The target is mRNA interferase: MNIKRGDIYYADLSPVVGSEQGGVRPVLIIQNDIGNRYSPTVIAAAITSRSTKANLPTHIRLMANESGLAKDSVVLLEQIRTIDKRRLKERMGSLDLGEMGKVDEALSISFGLGVEHNSIT

The starting binder is a nanobody, numbered sequentially along its chain: QVQLVESGGGLAQAGGSLRLSCAASGRINDRYIVAWFRQPPGKEREFVAAGPWSFGSTYYADSVKGRFTISRDNAKNTVYLQMNSLKPEDTAVYYCAAVEWGAITDSDDYDYWGQGTQVTVSS

The predicted pose of the binder on its target:
């Protein structure tokens, strides 16, 4: 399995507790490629095709006509998990560099990174 | 568009077998995930099994693992659910559903639904 950052896989996220995103669903690989090559685990963010009622700055929209996905989707950068590679199923595609740039910004927000940069505006 | 028609339901004895079919009108390509859901009497619809999709992937609810097998015949545009070792608690209306993209086990993500076929398992 040649897993790369920006890849989209189906993954089994069960079991879960409470508000965690569960079940077999698409996930975005956000771990760096050194980790992707050498670790038994990856870091992934859940993807949903349902409309979200919350409009969080950590939600990245993927438009079907731009991303190659069958439906408009949202990457939930607040729903991040370390998962064993054995939870991954099929690779369904990948995001391009522009899309990953938006993901990187949302990850910084989710983790509170670059706070001094964000506060200058 | 995809239209789905289930068949093969009926009455079975505990320990018996049934095979459900889900025939699709229109082409189900490799991107479609086909799943079976069931609604037991007085209960909410629940996931049963999904697949096979890309490279033969399948997924089963814990309650049916080892007893039910999902398969696809692309030449006939049909997905099957072989149900063995049936139990009275398998009694439900069984629905076939299809989606190109989404959470496999979440009925709300599925775009196309059949009308359902009744399965009744007597003790």
């Amino acid at each position: 399995m040649n897993i790369k950052r920006g890849d989209i896989y189906y993954a089994d996220l069960s079991p879960v507790v409470g508000s965690e995103q569960g079940g077999v669903r698409p996930v975005l690989i956000i771990q760096n490629d050194i980790g992707n090559r050498y670790s038994p685990t990856v870091i992934a963010a859940a993807i949903t095709s349902r409309s979200t009622k919350a409009n969080l700055p950590t939600h990245i929209r993927l438009m079907a006509n731009e991303s190659g996905l069958a439906k408009d989707s949202v990457v939930l950068l607040e729903q991040i998990r370390t998962i064993d590679k054995r939870r991954l199923k099929e690779r369904m595609g990948s995001l391009d560099l522009g899309e990953m740039g938006k993901v990187d910004e949302a990850l910084s927000i989710s983790f509170g990174l670059g706070v001094e940069h964000n506060s200058i505006t | 568009q995809v239209q789905l028609v289930e068949s093969g339901g009926g009455l079975a004895q505990a320990g018996g077998s049934l095979r459900l079919s889900c025939a699709a009108s229109g082409r189900i390509n490799d991107r479609y995930i086909v799943a079976w859901f069931r609604q037991p009497p007085g209960k909410e619809r629940e996931f049963v099994a999904a697949g096979p999709w890309s490279f033969g992937s399948t997924y089963y609810a814990d309650s049916v693992k080892g007893r039910f097998t999902i398969s696809r015949d692309n030449a006939k545009n049909t997905v099957y659910l072989q149900m063995n070792s049936l139990k009275p608690e398998d009694t439900a209306v069984y629905y076939c559903a299809a989606v190109e993209w989404g959470a496999i086990t979440d009925s709300d993500d599925y775009d196309y639904w059949g009308q359902g076929t009744q399965v009744t398992v007597s003790s």

All structures and binding outcomes here are computed predictions, not measurements.

## Trial 1: P52R/Y59W/D108S

In the binder, P52 has no steady contact, Y59 rests against target D12 and V24, and D108 makes a backbone hydrogen bond with target R50. Is binding impaired by P52R/Y59W/D108S?

Not at all; predicted binding is enhanced, and this becomes the template, the design that later trials build on. R52 forms a salt bridge with target E90, W59 lies against target V24 and E90, and S108 hydrogen-bonds to R50. Binder R31 also gains a hydrogen bond to the target's G68 backbone. The new charge pair may help, but no single substitution can take the credit.

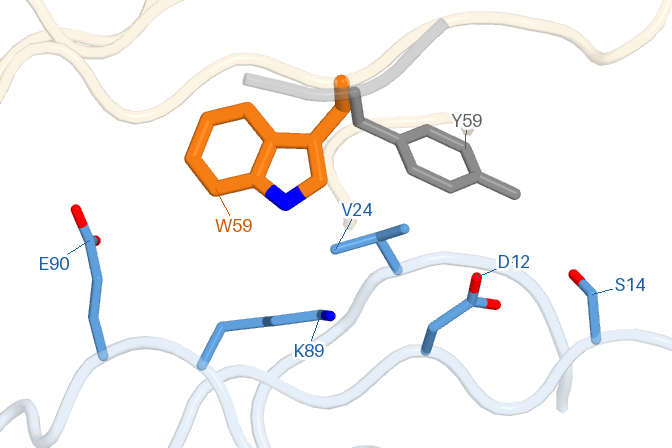
Y59W, with the old side chain gray, the new one orange, and target D12, S14, V24, K89 and E90 blue. These views use one predicted model apiece and draw its polar contacts as dashes; the text follows the consensus of the predictions, so the two can differ.

## Trial 2: W101R

Binder W101 nestles among target Y10, P26, L69, A70, K71 and M92 and hydrogen-bonds to S73. Could W101R cost the binder some of its grip?

Yes, the predicted grip loosens sharply, and no reliable bound structure emerges. This largely nonpolar pocket probably suits a broad ring far better than a charge.

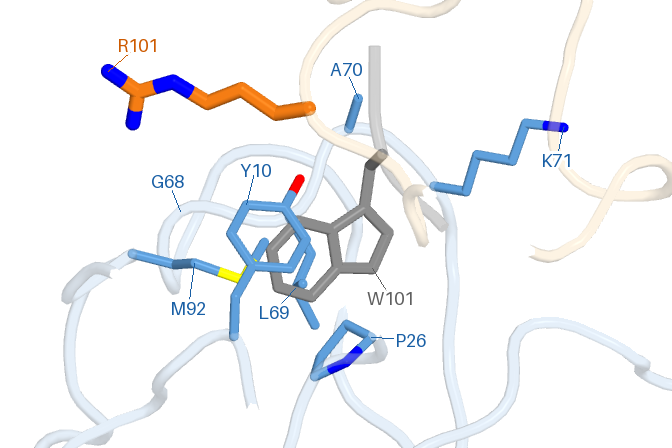
W101R among target Y10, P26, L69, K71 and M92.

## Trial 3: V99I/G102E/D106I

Binder V99 grazes target K71, the G102 backbone hydrogen-bonds to target Y10, and D106 forms a salt bridge with target R50. Suppose V99I/G102E/D106I were present: would this be a poorer binder?

Yes, a far poorer one in the prediction, with no clear placement on the target. Crowding at position 102 or the loss of D106's charge could be responsible.

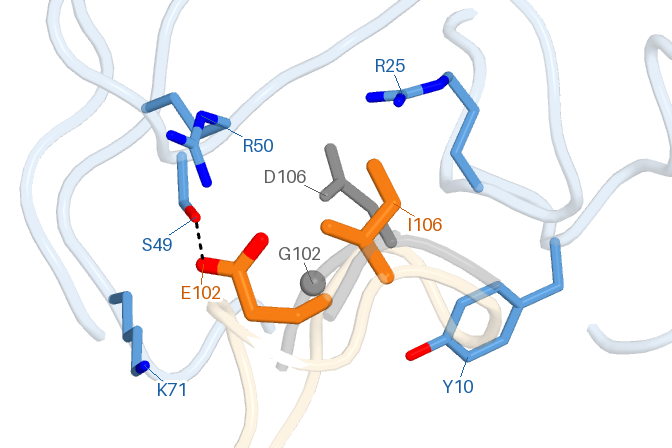
G102E and D106I near target Y10, R25, S49, R50 and K71.

## Trial 4: S54N

Binder S54, in CDR2, makes no lasting contact with the target. Does S54N help or harm binding?

It harms predicted binding. N54 makes no lasting contact either, while binder R31 loses its hydrogen bond to target G68. The local contacts don't explain the result.

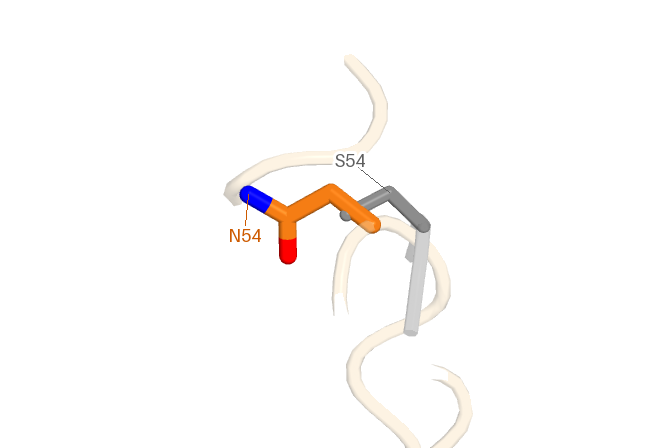
S54N, with no target residue close enough to draw.

## Trial 5: D111Y

Binder D111, in CDR3, forms a salt bridge with target K71. How would D111Y change the interaction?

It is predicted to weaken it greatly, leaving the binding mode uncertain. A neutral ring presumably cannot replace the acid opposite this lysine.

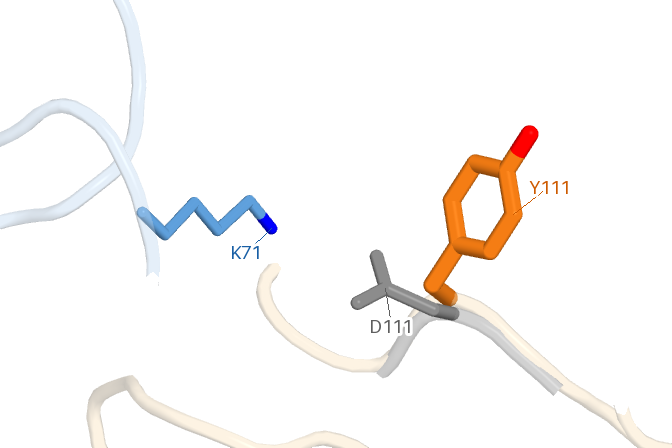
D111Y beside target K71.

## Trial 6: A103V

Binder A103, in CDR3, sits against target R25. Is A103V harmful or helpful?

Helpful, according to the prediction, and it joins the template. V103 still touches R25, and its larger nonpolar side chain may cover more of the arginine's hydrocarbon stem. Elsewhere, binder W59 gains contact with target K89, and binder I33 loses contact with target Y10.

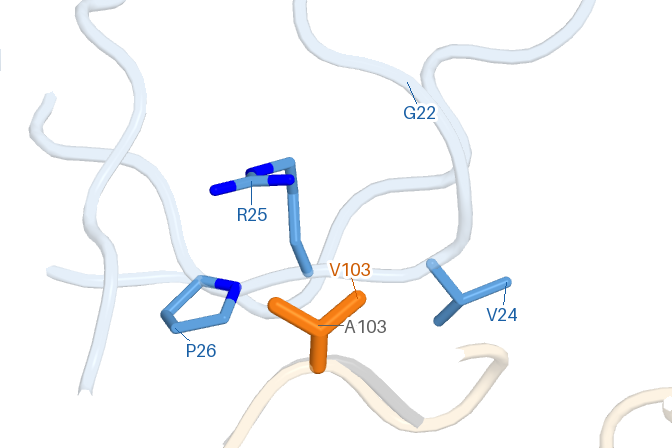
A103V near target G22, V24, R25 and P26.

## Trial 7: S57Y/W101F/T105R

Binder S57 hydrogen-bonds to target E90, W101 fills its pocket, and T105 touches target V24 and hydrogen-bonds to its backbone. Is binding impaired by S57Y/W101F/T105R?

Yes, predicted binding is severely impaired, with no trustworthy complex. Phenylalanine cannot make tryptophan's hydrogen bond to target S73, but either of the two enlarged side chains could matter as much.

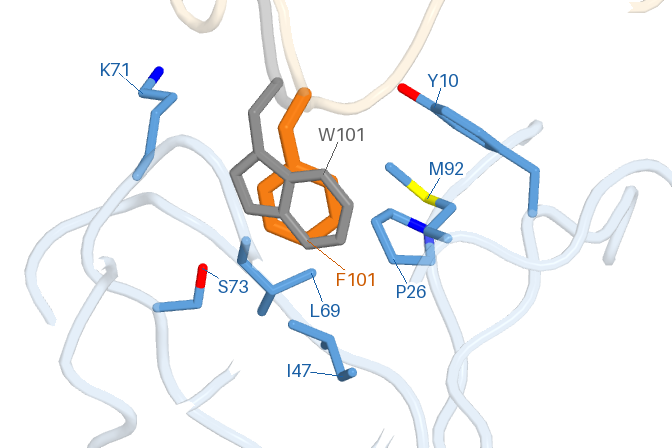
W101F among target Y10, P26, L69, S73 and M92.

## Trial 8: W59I

Binder W59, in CDR2, leans on target V24 and K89. Could W59I cost the binder some of its grip?

Yes, the modelled grip loosens greatly, and the binder finds no convincing position. Isoleucine is also nonpolar, so the breadth of an aromatic ring seems to matter here.

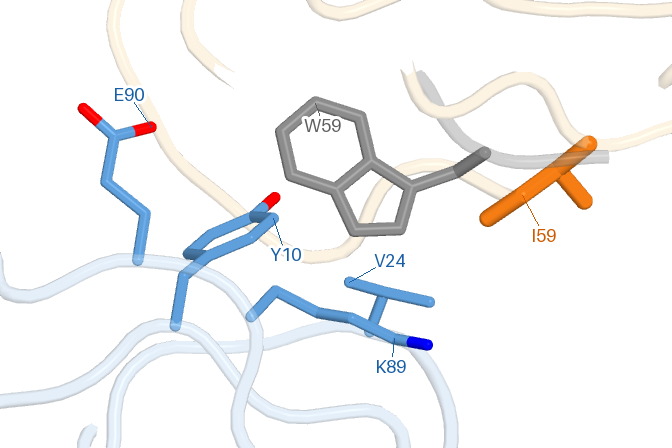
W59I near target Y10, V24, K89 and E90.

## Trial 9: R31Y/V103A/D109G

Binder R31 now only brushes target G68, L69 and A70, and V103 touches target R25. Binder D109 hydrogen-bonds to target S49 and, through its backbone, to K71. Would R31Y/V103A/D109G make this a poorer binder?

Yes, a much poorer one is predicted, with no dependable bound arrangement. V103A undoes an earlier gain and glycine may slacken CDR3, though these effects cannot be separated from that of R31Y.

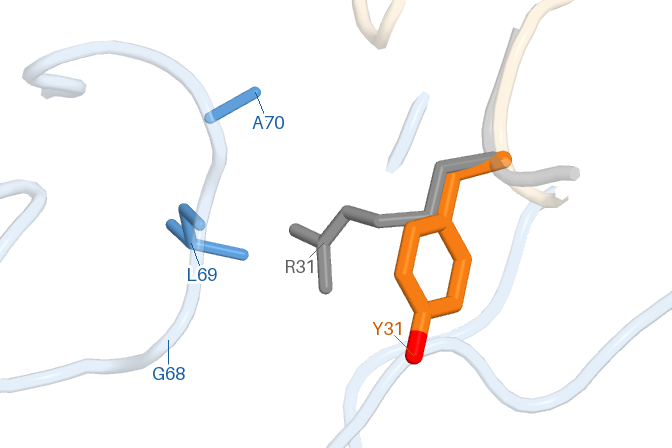
R31Y, laid onto the template's pose, near target G68, L69 and A70.

## Trial 10: I33A

Binder I33, in CDR1, no longer touches the target steadily. Does I33A help or harm binding?

It helps predicted binding and is carried into the template. A33 makes no steady contact itself, but binder R52 now reaches target Y10, and binder W101 trades packing against target K71 for a backbone hydrogen bond to it. The smaller side chain may give nearby residues room to settle.

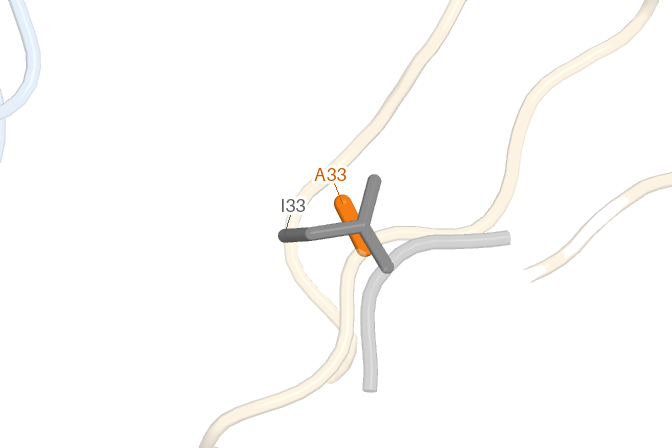
I33A, with no target residue near enough to show.

## Trial 11: G102Y/S108D/D109Y

Binder G102 hydrogen-bonds to target Y10, S108 to target R50, and D109 to target S49 and K71. How would G102Y/S108D/D109Y change the interaction?

It is expected to weaken it greatly, and the complex cannot be modelled with confidence. Two added rings may overcrowd a closely fitting loop.

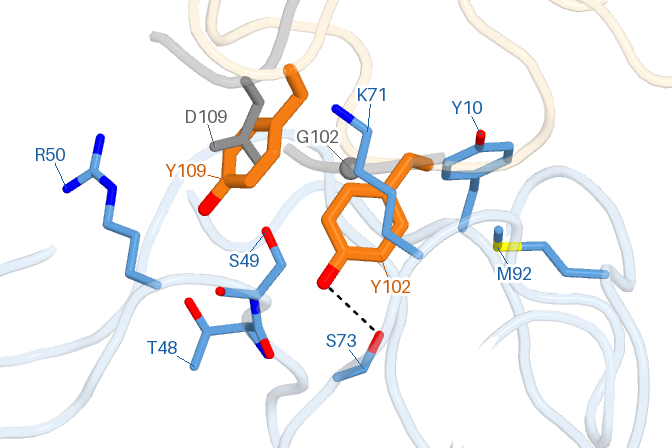
G102Y and D109Y near target Y10, S49, R50 and K71.

## Trial 12: G102R/I104V/D111S

Binder G102 hydrogen-bonds to target Y10, and D111 pairs with target K71. Binder I104 touches target Y10 and V24, sharing a backbone-to-backbone hydrogen bond with the latter. Is G102R/I104V/D111S harmful or helpful?

Very harmful, in the prediction, with no settled binding mode. Losing the D111 salt bridge is a plausible cause, as in trial 5, though bulk at 102 or a shorter side chain at 104 may contribute.

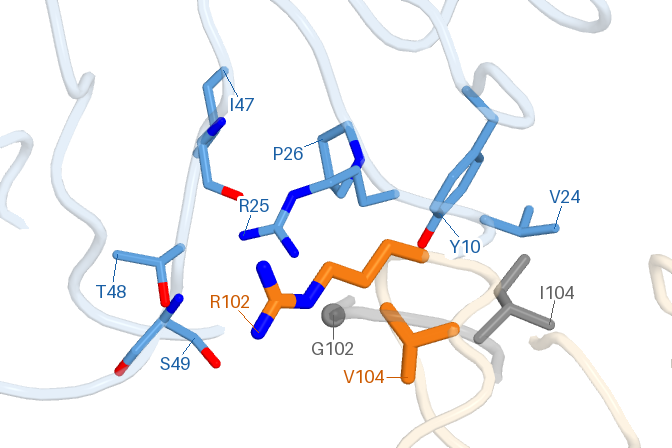
G102R and I104V, laid onto the template's pose, near target Y10, V24, R25 and P26.

## Trial 13: R52Y

Binder R52, in CDR2, lies along target Y10, E90 and M92 and forms a salt bridge with E90. Is binding impaired by R52Y?

Yes, computed binding is badly impaired. Y52 keeps Y10 and M92 but loses E90. Binder F55 picks up target E90 and M92, and binder W101 regains its packing against target K71, without making up the loss. The rigid ring may fit this spot poorly.

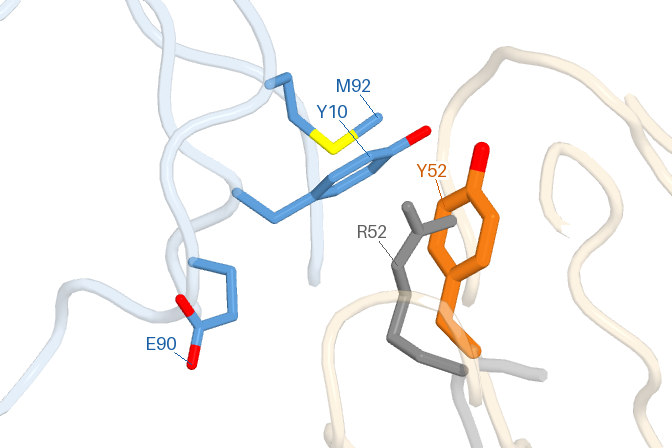
R52Y beside target Y10, E90 and M92.

## Trial 14: R52L/V103A/S108D

Binder R52 pairs with target E90, V103 touches target R25, and S108 hydrogen-bonds to target R50. Could R52L/V103A/S108D cost the binder some of its grip?

No, the predicted grip stays about as before, and the template is unchanged. L52 touches target Y10 and E90, A103 keeps R25, D108 rests against R50, and binder W59 gains Y10. The salt bridge at 52 therefore seems dispensable if packing against E90 remains, though the other substitutions could mask a cost.

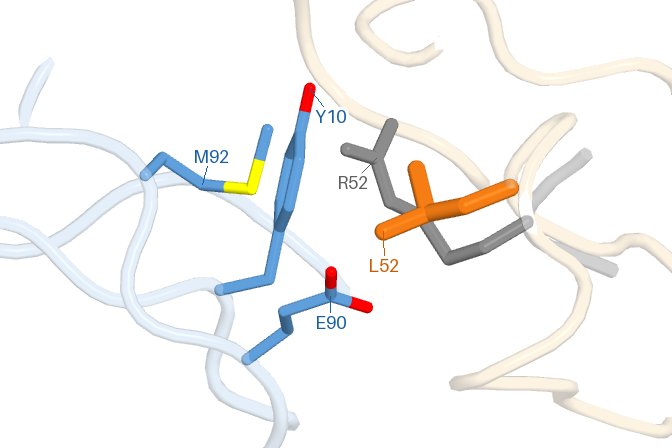
R52L beside target Y10, E90 and M92.

## Trial 15: T105K

Binder T105, in CDR3, touches target V24 and hydrogen-bonds to its backbone. Suppose T105K were present: would this be a poorer binder?

Yes, far poorer as modelled, with no reliable placement. Lysine probably cannot mimic threonine's short-range hydroxyl bond, and it brings positive charge toward an already basic patch.

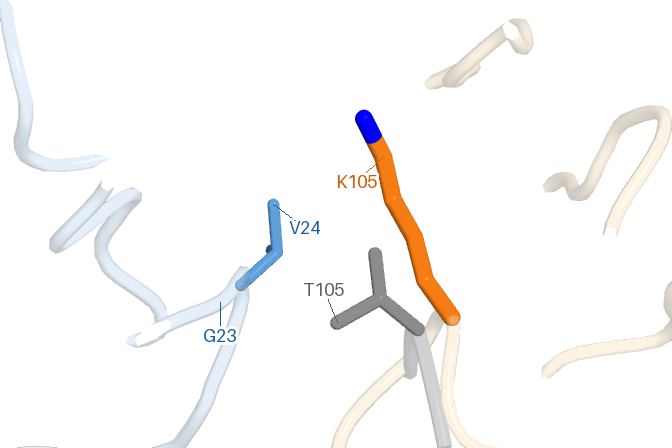
T105K near target G23 and V24.

## Trial 16: S108D

Binder S108, in CDR3, hydrogen-bonds to target R50. Does S108D alone help or harm binding?

Neither, really: predicted binding is about the same, and the template keeps serine. D108 lies against R50 and forms a salt bridge with it, so either polar partner seems adequate.

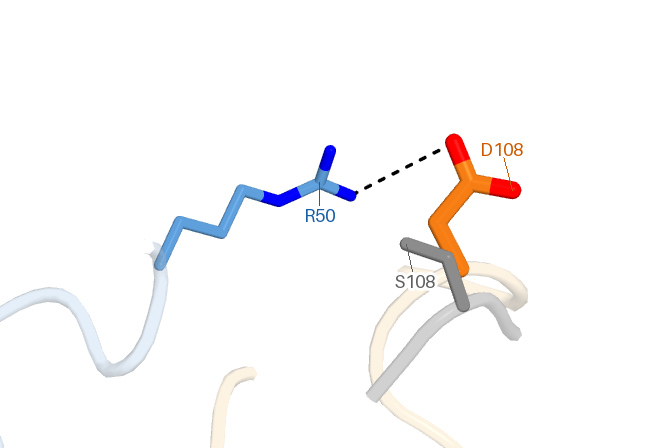
S108D beside target R50.

## Trial 17: V103Q

Binder V103 rests on target R25. How would V103Q change the interaction?

It is predicted to weaken it. Q103 still touches R25 and adds a hydrogen bond to it, while binder W59 and W101 gain packing against target Y10 and K71, respectively. The contacts alone don't explain the loss; stripping water from the amide may cost more than the new bond returns.

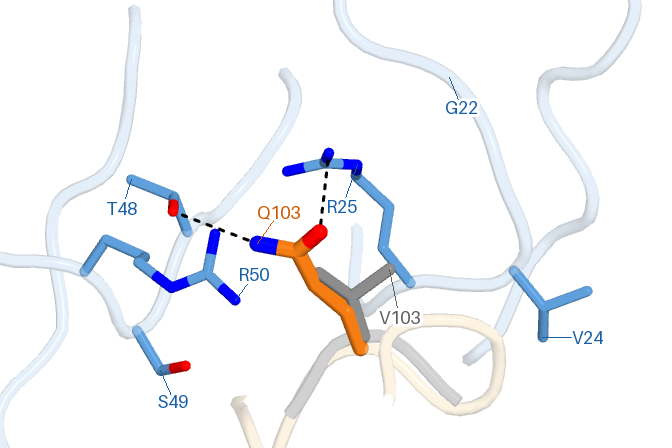
V103Q near target V24, R25, S49 and R50.

## What the target wants

The best design is the template from trial 10, carrying I33A/P52R/Y59W/A103V/D108S and predicted to bind far better than the start: QVQLVESGGGLAQAGGSLRLSCAASGRINDRYAVAWFRQPPGKEREFVAAGRWSFGSTWYADSVKGRFTISRDNAKNTVYLQMNSLKPEDTAVYYCAAVEWGVITDSSDYDYWGQGTQVTVSS

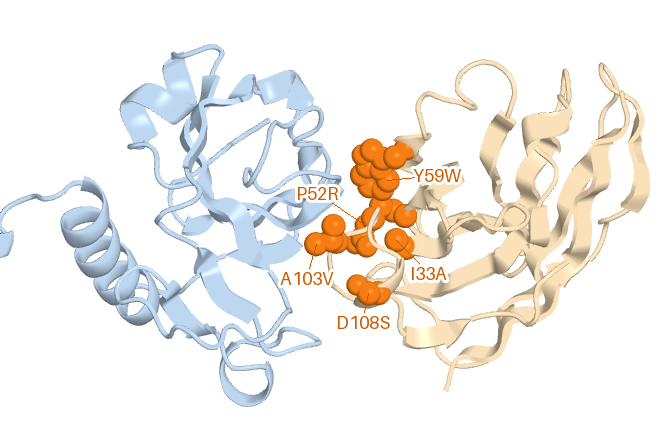
The final complex, with the target pale blue, the binder pale orange, and side chains that differ from the start as orange spheres.

The predictions favor an interface built around CDR3. They favor tryptophan at binder position 101 for the pocket lined by target P26, L69 and M92, threonine at 105 against target V24, and an acid at 111 opposite target K71. At 103, compact, nonpolar valine does better than alanine or glutamine, while 108 accepts serine or aspartate. Binder G102, I104, D106 and D109 look worth keeping, though they are changed only in combinations.

Outside CDR3, the predictions favor a broad aromatic at binder position 59, a small residue at 33, and serine over asparagine at 54. At 52 they favor a side chain that reaches both target Y10 and E90: arginine, or possibly leucine.

They disfavor positive charge at 101 or 105, tyrosine at 52 or 111, and probably bulk at 102. An extra hydrogen bond or salt bridge does not by itself mean better predicted binding.